Designing a minibinder against a stress-response A/B barrel protein

How does a small binder grip a helical surface where alanines and a few larger nonpolar side chains lie among charged ones? Burying nonpolar surface is generally favorable, but any charge stripped of its water along the way needs a new partner. The target posing this problem is a stress-response A/B barrel domain-containing protein from Gammaproteobacteria, and the binder is a helical protein of 92 residues.

Target sequence, possibly one domain of the protein: MIRHILLIAFKPDTKPARIDAVRTAFLAIPHQVSGVTAVEWGENDSPEGRDDGFTHTVLMTFADEAARQRYLPHPDHDALKAIFRPVLARIIVLDYTLQAGDAVTV

Starting binder sequence: SEQALDSFRNYSKEDKKEFLEEVAEAGETDDPDAKAYLVLFFHILKAKGSLKKAREFAKELFKEVGDPKLAKRVEKAFKKHEPEAEEIWKQN

The predicted pose of the binder on its target:
Amino acid sequence: MIRHILLIAFKPDTKPARIDAVRTAFLAIPHQVSGVTAVEWGENDSPEGRDDGFTHTVLMTFADEAARQRYLPHPDHDALKAIFRPVLARIIVLDYTLQAGDAVTV
Amino acid sequence: SEQALDSFRNYSKEDKKEFLEEVAEAGETDDPDAKAYLVLFFHILKAKGSLKKAREFAKELFKEVGDPKLAKRVEKAFKKHEPEAEEIWKQN
């Protein structure tokens, strides 16, 4: 199981409808790419003042490496990027493979 | 689900028109990135679950926007890029 994490800052004065188009494009991905098992969209509400100006996050889950390899060159990923790039100011992408013993649920 | 992909209910008339203008541009330029909004709209239509529901959704959307020329431009864009979906735009 692979987590794909995006921290997103949009360009100044980006219209809410454009941000929502990016959200909708991300949420469509699990329906179009086999092995993308979850997508979460979040507006940053952290109160700690440590967000470096990132306003949104996406958490995507791949079932395995084969799913990530299908996603990266996928035409629907390309379409998402074409909606996203014109309004994107900054992005950080961080991936990790979830290992046994690296998660605790209470 | 249809609800997760259908935030159009909350768009203003102007924002719906602007979105549809981006979709229509897919038929009017050679820029490969211009197809992106058409692909997104097609995913929204497919999330309706049937051709009938997709057609009803599109019909109500264009009635609200009130721009017959834009509706024809969007239909042309789908003919160019997603011809299997052409039936969505036909009127009874």

All structures and effects on binding here are computed, and none has been checked by experiment. Each step is compared with the parent sequence, meaning the best design up to that point.

Step 1 changes binder aspartate 33 to glutamate in helix 3, where the aspartate rests against target Ala82. The modelled interface deteriorates sharply, and the mutation is dropped. The variant cannot be placed reliably on the target. Glutamate keeps the charge and adds just one methylene group, and without a trustworthy structure the cause stays unclear.

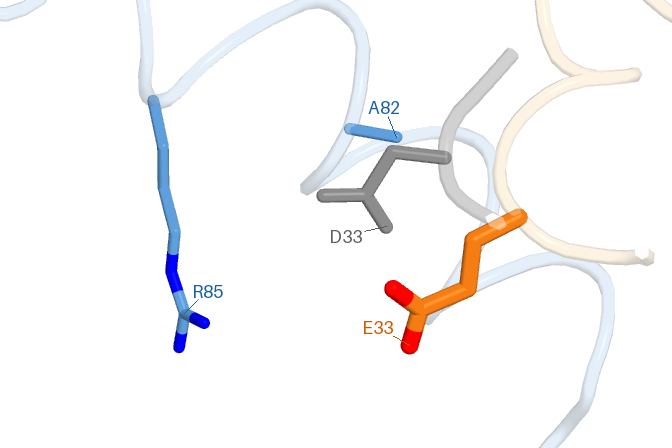
Binder aspartate 33 to glutamate, with the old side chain in gray, the new one in orange, and target Ala82 and Arg85 in blue. Only one of the repeated predictions is pictured each time, with dashes for its possible hydrogen bonds; the discussion ignores those that don't recur across predictions.

Step 2 changes binder valine 39 to arginine, also in helix 3. The valine touches target Ala79. This variant comes out ahead in the prediction and becomes the parent sequence. Arg39 keeps that contact, reaches target Pro75 and forms a salt bridge with target Asp76, although binder His43 loses a hydrogen bond to target Gln32. Arginine probably suits the spot because its hydrocarbon stem can stand in for valine while its charged tip reaches the acid.

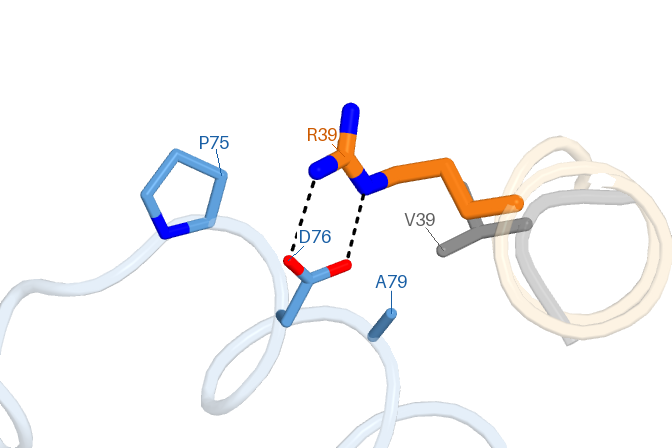
Binder valine 39 to arginine, with target Pro75, Asp76 and Ala79.

Step 3 takes binder glutamate 18 to phenylalanine in helix 2. The glutamate lies against target Ala17 and makes a salt bridge with target Arg18. The prediction is essentially level, so the parent sequence stays. The ring contacts both target residues without the charge pairing, and binder Glu22 stops packing against target Arg18. New nonpolar contact may roughly repay the lost salt bridge.

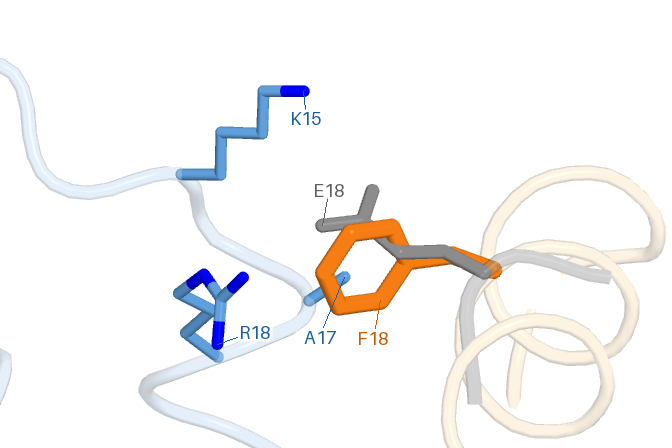
Binder glutamate 18 to phenylalanine, with target Lys15, Ala17 and Arg18.

Step 4 changes binder arginine 39 to lysine, replacing the side chain that lies along target Pro75 and Ala79 and pairs with Asp76. Lysine comes out far behind in the prediction, and arginine is kept. Lys39 makes no lasting contact with the target, and packing is also lost between binder His43 and target Asp76 and between binder Glu22 and target Arg18. Positive charge alone seems insufficient. Arginine's longer reach and flat guanidinium group, which can donate several hydrogen bonds, are the likely difference.

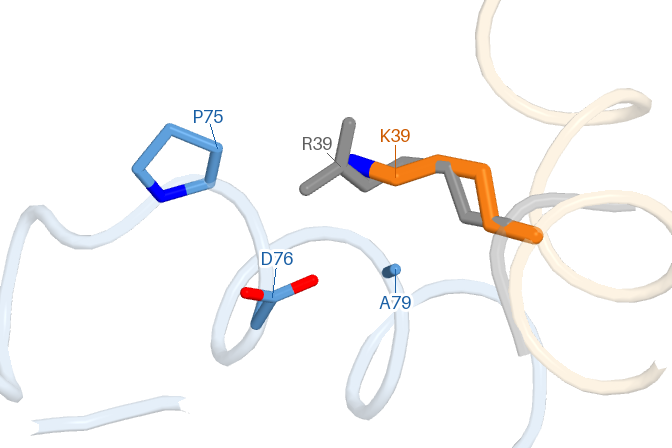
Binder arginine 39 to lysine, with target Pro75, Asp76 and Ala79.

Step 5 changes binder glutamate 2 to asparagine in the N-terminal loop, where the glutamate has no consistent partner on the target. The modelled interface improves, and Asn2 joins Arg39 in the parent sequence. The asparagine settles against target His31, taking over from binder Ser1. A shorter, neutral side chain may sit more comfortably on that ring, though an exchange of contacts only partly explains the gain.

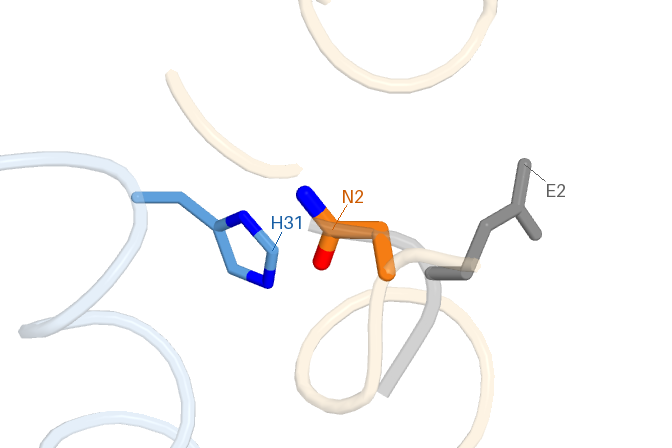
Binder glutamate 2 to asparagine, with target His31.

Step 6 combines two binder mutations, alanine 4 to leucine in helix 1 and tyrosine 37 to arginine in helix 3. The alanine touches target Ala28, while the tyrosine lies on target Ala21 and Ile83 and hydrogen bonds to Arg18. The pair falls far behind in the prediction, and neither is retained. No dependable binding arrangement emerges. Leucine could crowd its site, and arginine would bring a positive charge near target Arg18, but their effects cannot be separated.

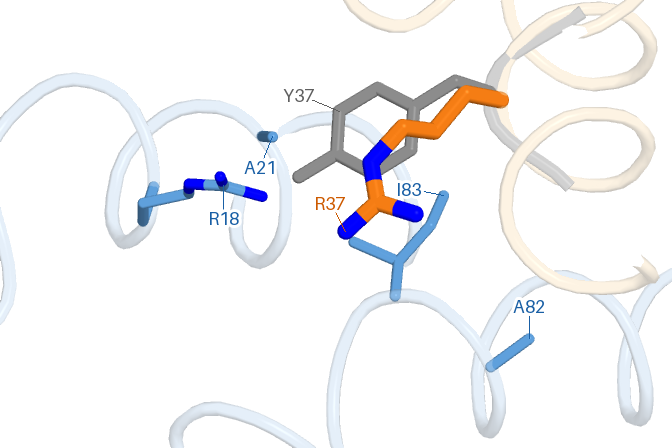
Binder tyrosine 37 to arginine, with target Arg18, Ala21, Ala82 and Ile83.

Step 7 takes binder alanine 36 to leucine in helix 3, where the methyl group meets target Ala79 and Ile83. The modelled interface deteriorates badly, so alanine stays. The binder's position on the target becomes uncertain. Alanine lets helices approach closely, and leucine probably needs more room than this spot offers.

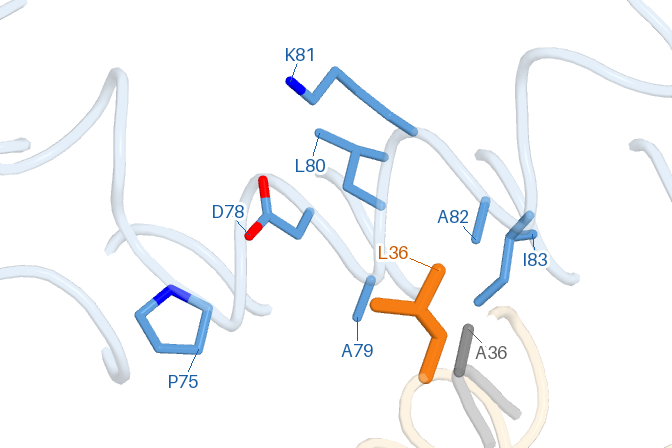
Binder alanine 36 to leucine, laid onto the parent's pose, with target residues including Ala79, Ala82 and Ile83.

Step 8 changes binder arginine 39 to glutamate. In the current parent sequence, the arginine touches target Pro75 and pairs with Asp76. The variant comes out far behind in the prediction and is discarded. It has no well-defined bound position, plausibly because two acids now face each other where there was a salt bridge. Together with valine and lysine, this points to a specific preference for arginine.

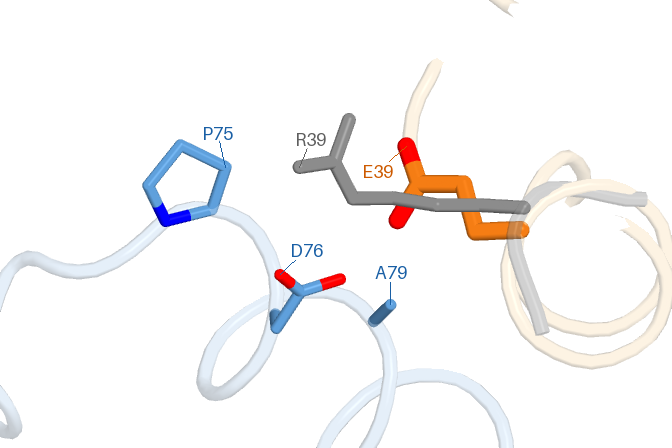
Binder arginine 39 to glutamate, laid onto the parent's pose, with target Pro75, Asp76 and Ala79.

Step 9 pairs binder tyrosine 11 to glutamine, in the loop after helix 1, with alanine 54 to glycine in helix 4. The tyrosine rests on target Asp20 and hydrogen bonds to target Thr24 and the backbone of Asp20 and Ala21; the alanine has no regular target contact. The modelled interface deteriorates, and both mutations are dropped. Gln11 still touches Asp20 but makes none of those hydrogen bonds, and Gly54 gains no partner. The lost bonds are a reasonable explanation, although glycine could also destabilize its helix.

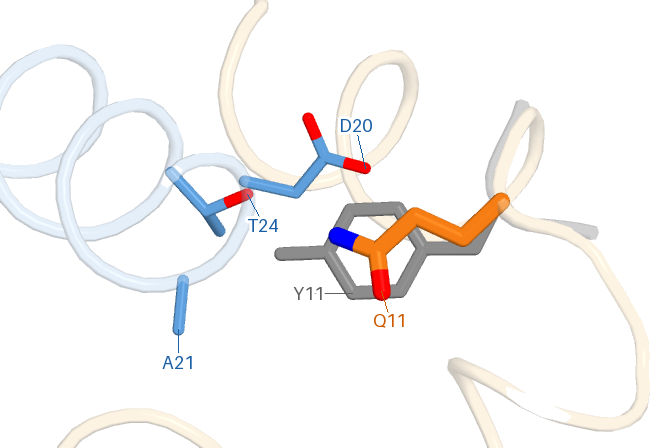
Binder tyrosine 11 to glutamine, with target Asp20, Ala21 and Thr24.

Step 10 combines binder aspartate 15 to serine in helix 2 with aspartate 33 to glutamate. Asp15 touches target Ala17 and sits near the like charge of target Asp20, while Asp33 contacts target Ala82. The pair comes out ahead in the prediction, and both enter the parent sequence. Ser15 keeps the Ala17 contact and hydrogen bonds to Asp20. Glu33 forms a salt bridge with target Arg18 and touches Pro86, while binder Arg39 loses contact with target Pro75.

Turning a repulsion into a hydrogen bond should help, as could the new salt bridge, so neither mutation gets sole credit. The same glutamate fares very poorly in step 1, without Asn2, Ser15 or Arg39, so its predicted effect appears to depend on the surrounding sequence.

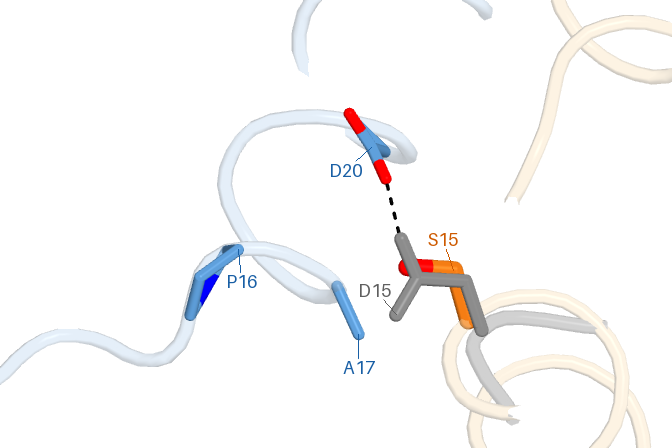
Binder aspartate 15 to serine, with target Pro16, Ala17 and Asp20.

Step 11 changes binder tyrosine 11 to tryptophan, replacing the residue that hydrogen bonds to target Asp20, Ala21 and Thr24. The modelled interface deteriorates greatly, and tyrosine remains. Tryptophan touches all three but hydrogen bonds to none. Binder Ser7 also loses its packing against target Thr24, as does binder Phe19 against target Ala21. Since neither glutamine nor tryptophan reproduces the bonds, the site probably favors tyrosine's particular shape and hydroxyl placement.

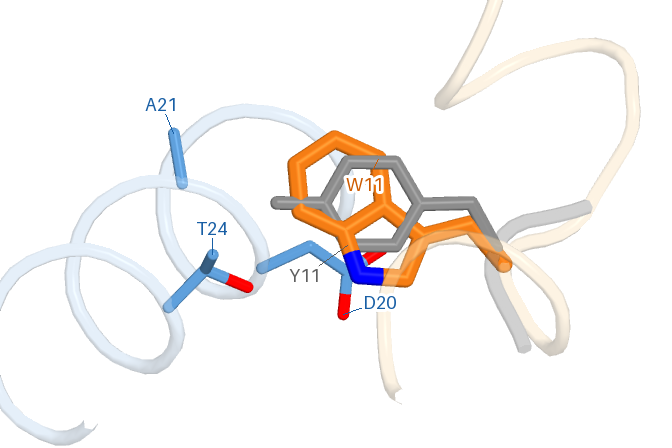
Binder tyrosine 11 to tryptophan, with target Asp20, Ala21 and Thr24.

Step 12 takes binder alanine 4 to tyrosine, at the helix 1 position touching target Ala28. In the prediction it lands far behind the parent sequence and is set aside. The ring spreads over target Thr24, Leu27, Ala28 and His31, but binder Asn2, Ser7 and Phe19 lose their packing against target His31, Thr24 and Ala21, respectively. Binder Arg39 regains target Pro75. The bulky ring seems to win its own contacts by shifting the rest of the binder.

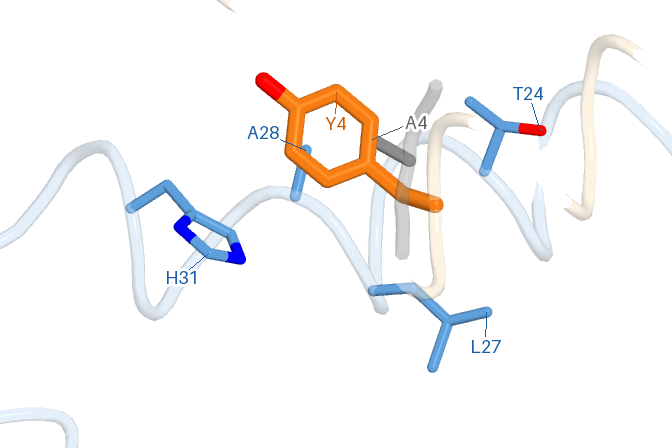
Binder alanine 4 to tyrosine, with target Thr24, Leu27, Ala28 and His31.

Step 13 changes binder glutamine 3 to isoleucine in helix 1 and phenylalanine 19 to asparagine in helix 2. The glutamine only grazes target Leu27 and His31, and the phenylalanine lies against target Ala21. The modelled interface deteriorates severely, leaving the parent sequence unchanged. The complex is too uncertain for its contacts to be read. Losing the aromatic cover over Ala21 is a plausible cause, but the isoleucine may contribute too.

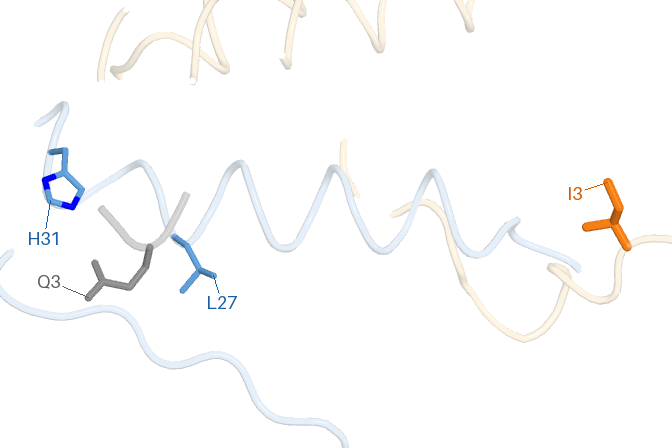
Binder glutamine 3 to isoleucine, laid onto the parent's pose, with target Leu27 and His31.

Step 14 changes binder leucine 40 to methionine in helix 3, where leucine nestles against target Thr24, Ala25 and Ile83. Methionine comes out far behind in the prediction and is not kept. It holds those contacts and adds target Ala21, which binder Phe19 loses, while binder Arg39 regains target Pro75. These changes hardly explain so large a drop, though branched leucine may fit better than a flexible chain.

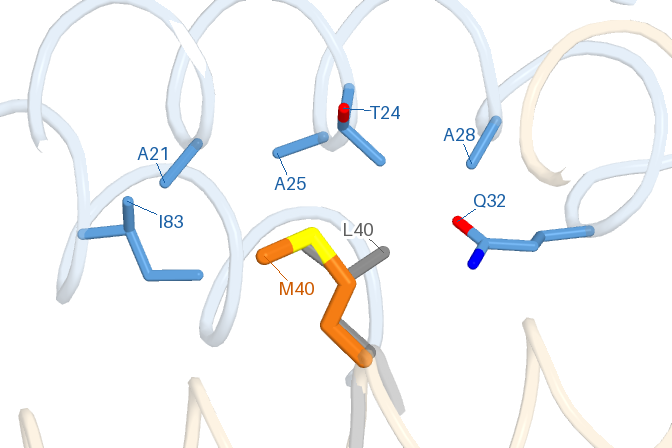
Binder leucine 40 to methionine, with target residues including Ala21, Thr24, Ala25 and Ile83.

Step 15 takes binder isoleucine 44 to threonine, one turn along helix 3, where isoleucine contacts target Thr24. The modelled interface deteriorates steeply, so isoleucine stays. Threonine has no persistent contact with the target. Being smaller and more polar, it likely leaves a gap in the nonpolar packing.

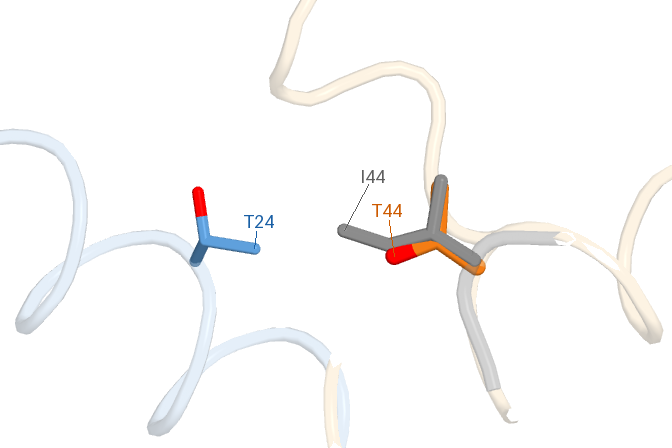
Binder isoleucine 44 to threonine, with target Thr24.

Step 16 changes binder glutamate 33 to glycine. The glutamate pairs with target Arg18 and touches Pro86. The two designs come out about even in the prediction, and the parent sequence keeps glutamate. Glycine merely brushes target Ala82, so the salt bridge appears to add little overall. This hints that Ser15 matters more in step 10, although that mutation is never tested alone.

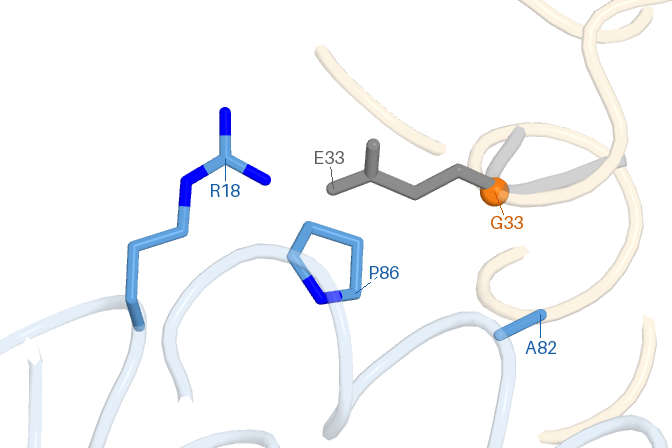
Binder glutamate 33 to glycine, with target Arg18, Ala82 and Pro86.

The best design overall is the one from step 10, which comes out far ahead of the start in the prediction and has a confidently modelled interface. It carries glutamate 2 to asparagine, aspartate 15 to serine, aspartate 33 to glutamate and valine 39 to arginine.

Final binder sequence: SNQALDSFRNYSKESKKEFLEEVAEAGETDDPEAKAYLRLFFHILKAKGSLKKAREFAKELFKEVGDPKLAKRVEKAFKKHEPEAEEIWKQN

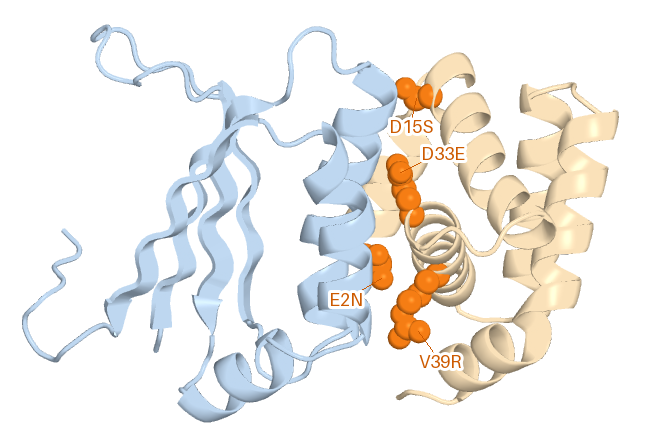
The final complex, with the target in pale blue, the binder in pale orange and the side chains that differ from the start as orange spheres.

For this target, the predictions favor a closely fitted nonpolar center. That means small alanines at binder positions 4 and 36, leucine at 40 against target Thr24, Ala25 and Ile83, and isoleucine at 44. Binder Phe19 and Tyr37 cover target Ala21 and look worth keeping, though each is changed only alongside another mutation.

Around that center, the predictions favor specific polar partners on the binder: tyrosine at 11 for target Thr24 and the nearby backbone, arginine at 39 for target Asp76, asparagine at 2 beside target His31, and probably a neutral hydrogen bond donor such as serine at 15 for target Asp20. Binder positions 18 and 33 can give up their salt bridges at little predicted cost, although 33 is sensitive to context. The things to avoid are acids facing target Asp20 or Asp76, extra bulk at the binder's contacting alanines, and the assumption that a similar side chain will do, since lysine at 39, tryptophan at 11 and methionine at 40 all fall far behind in the prediction.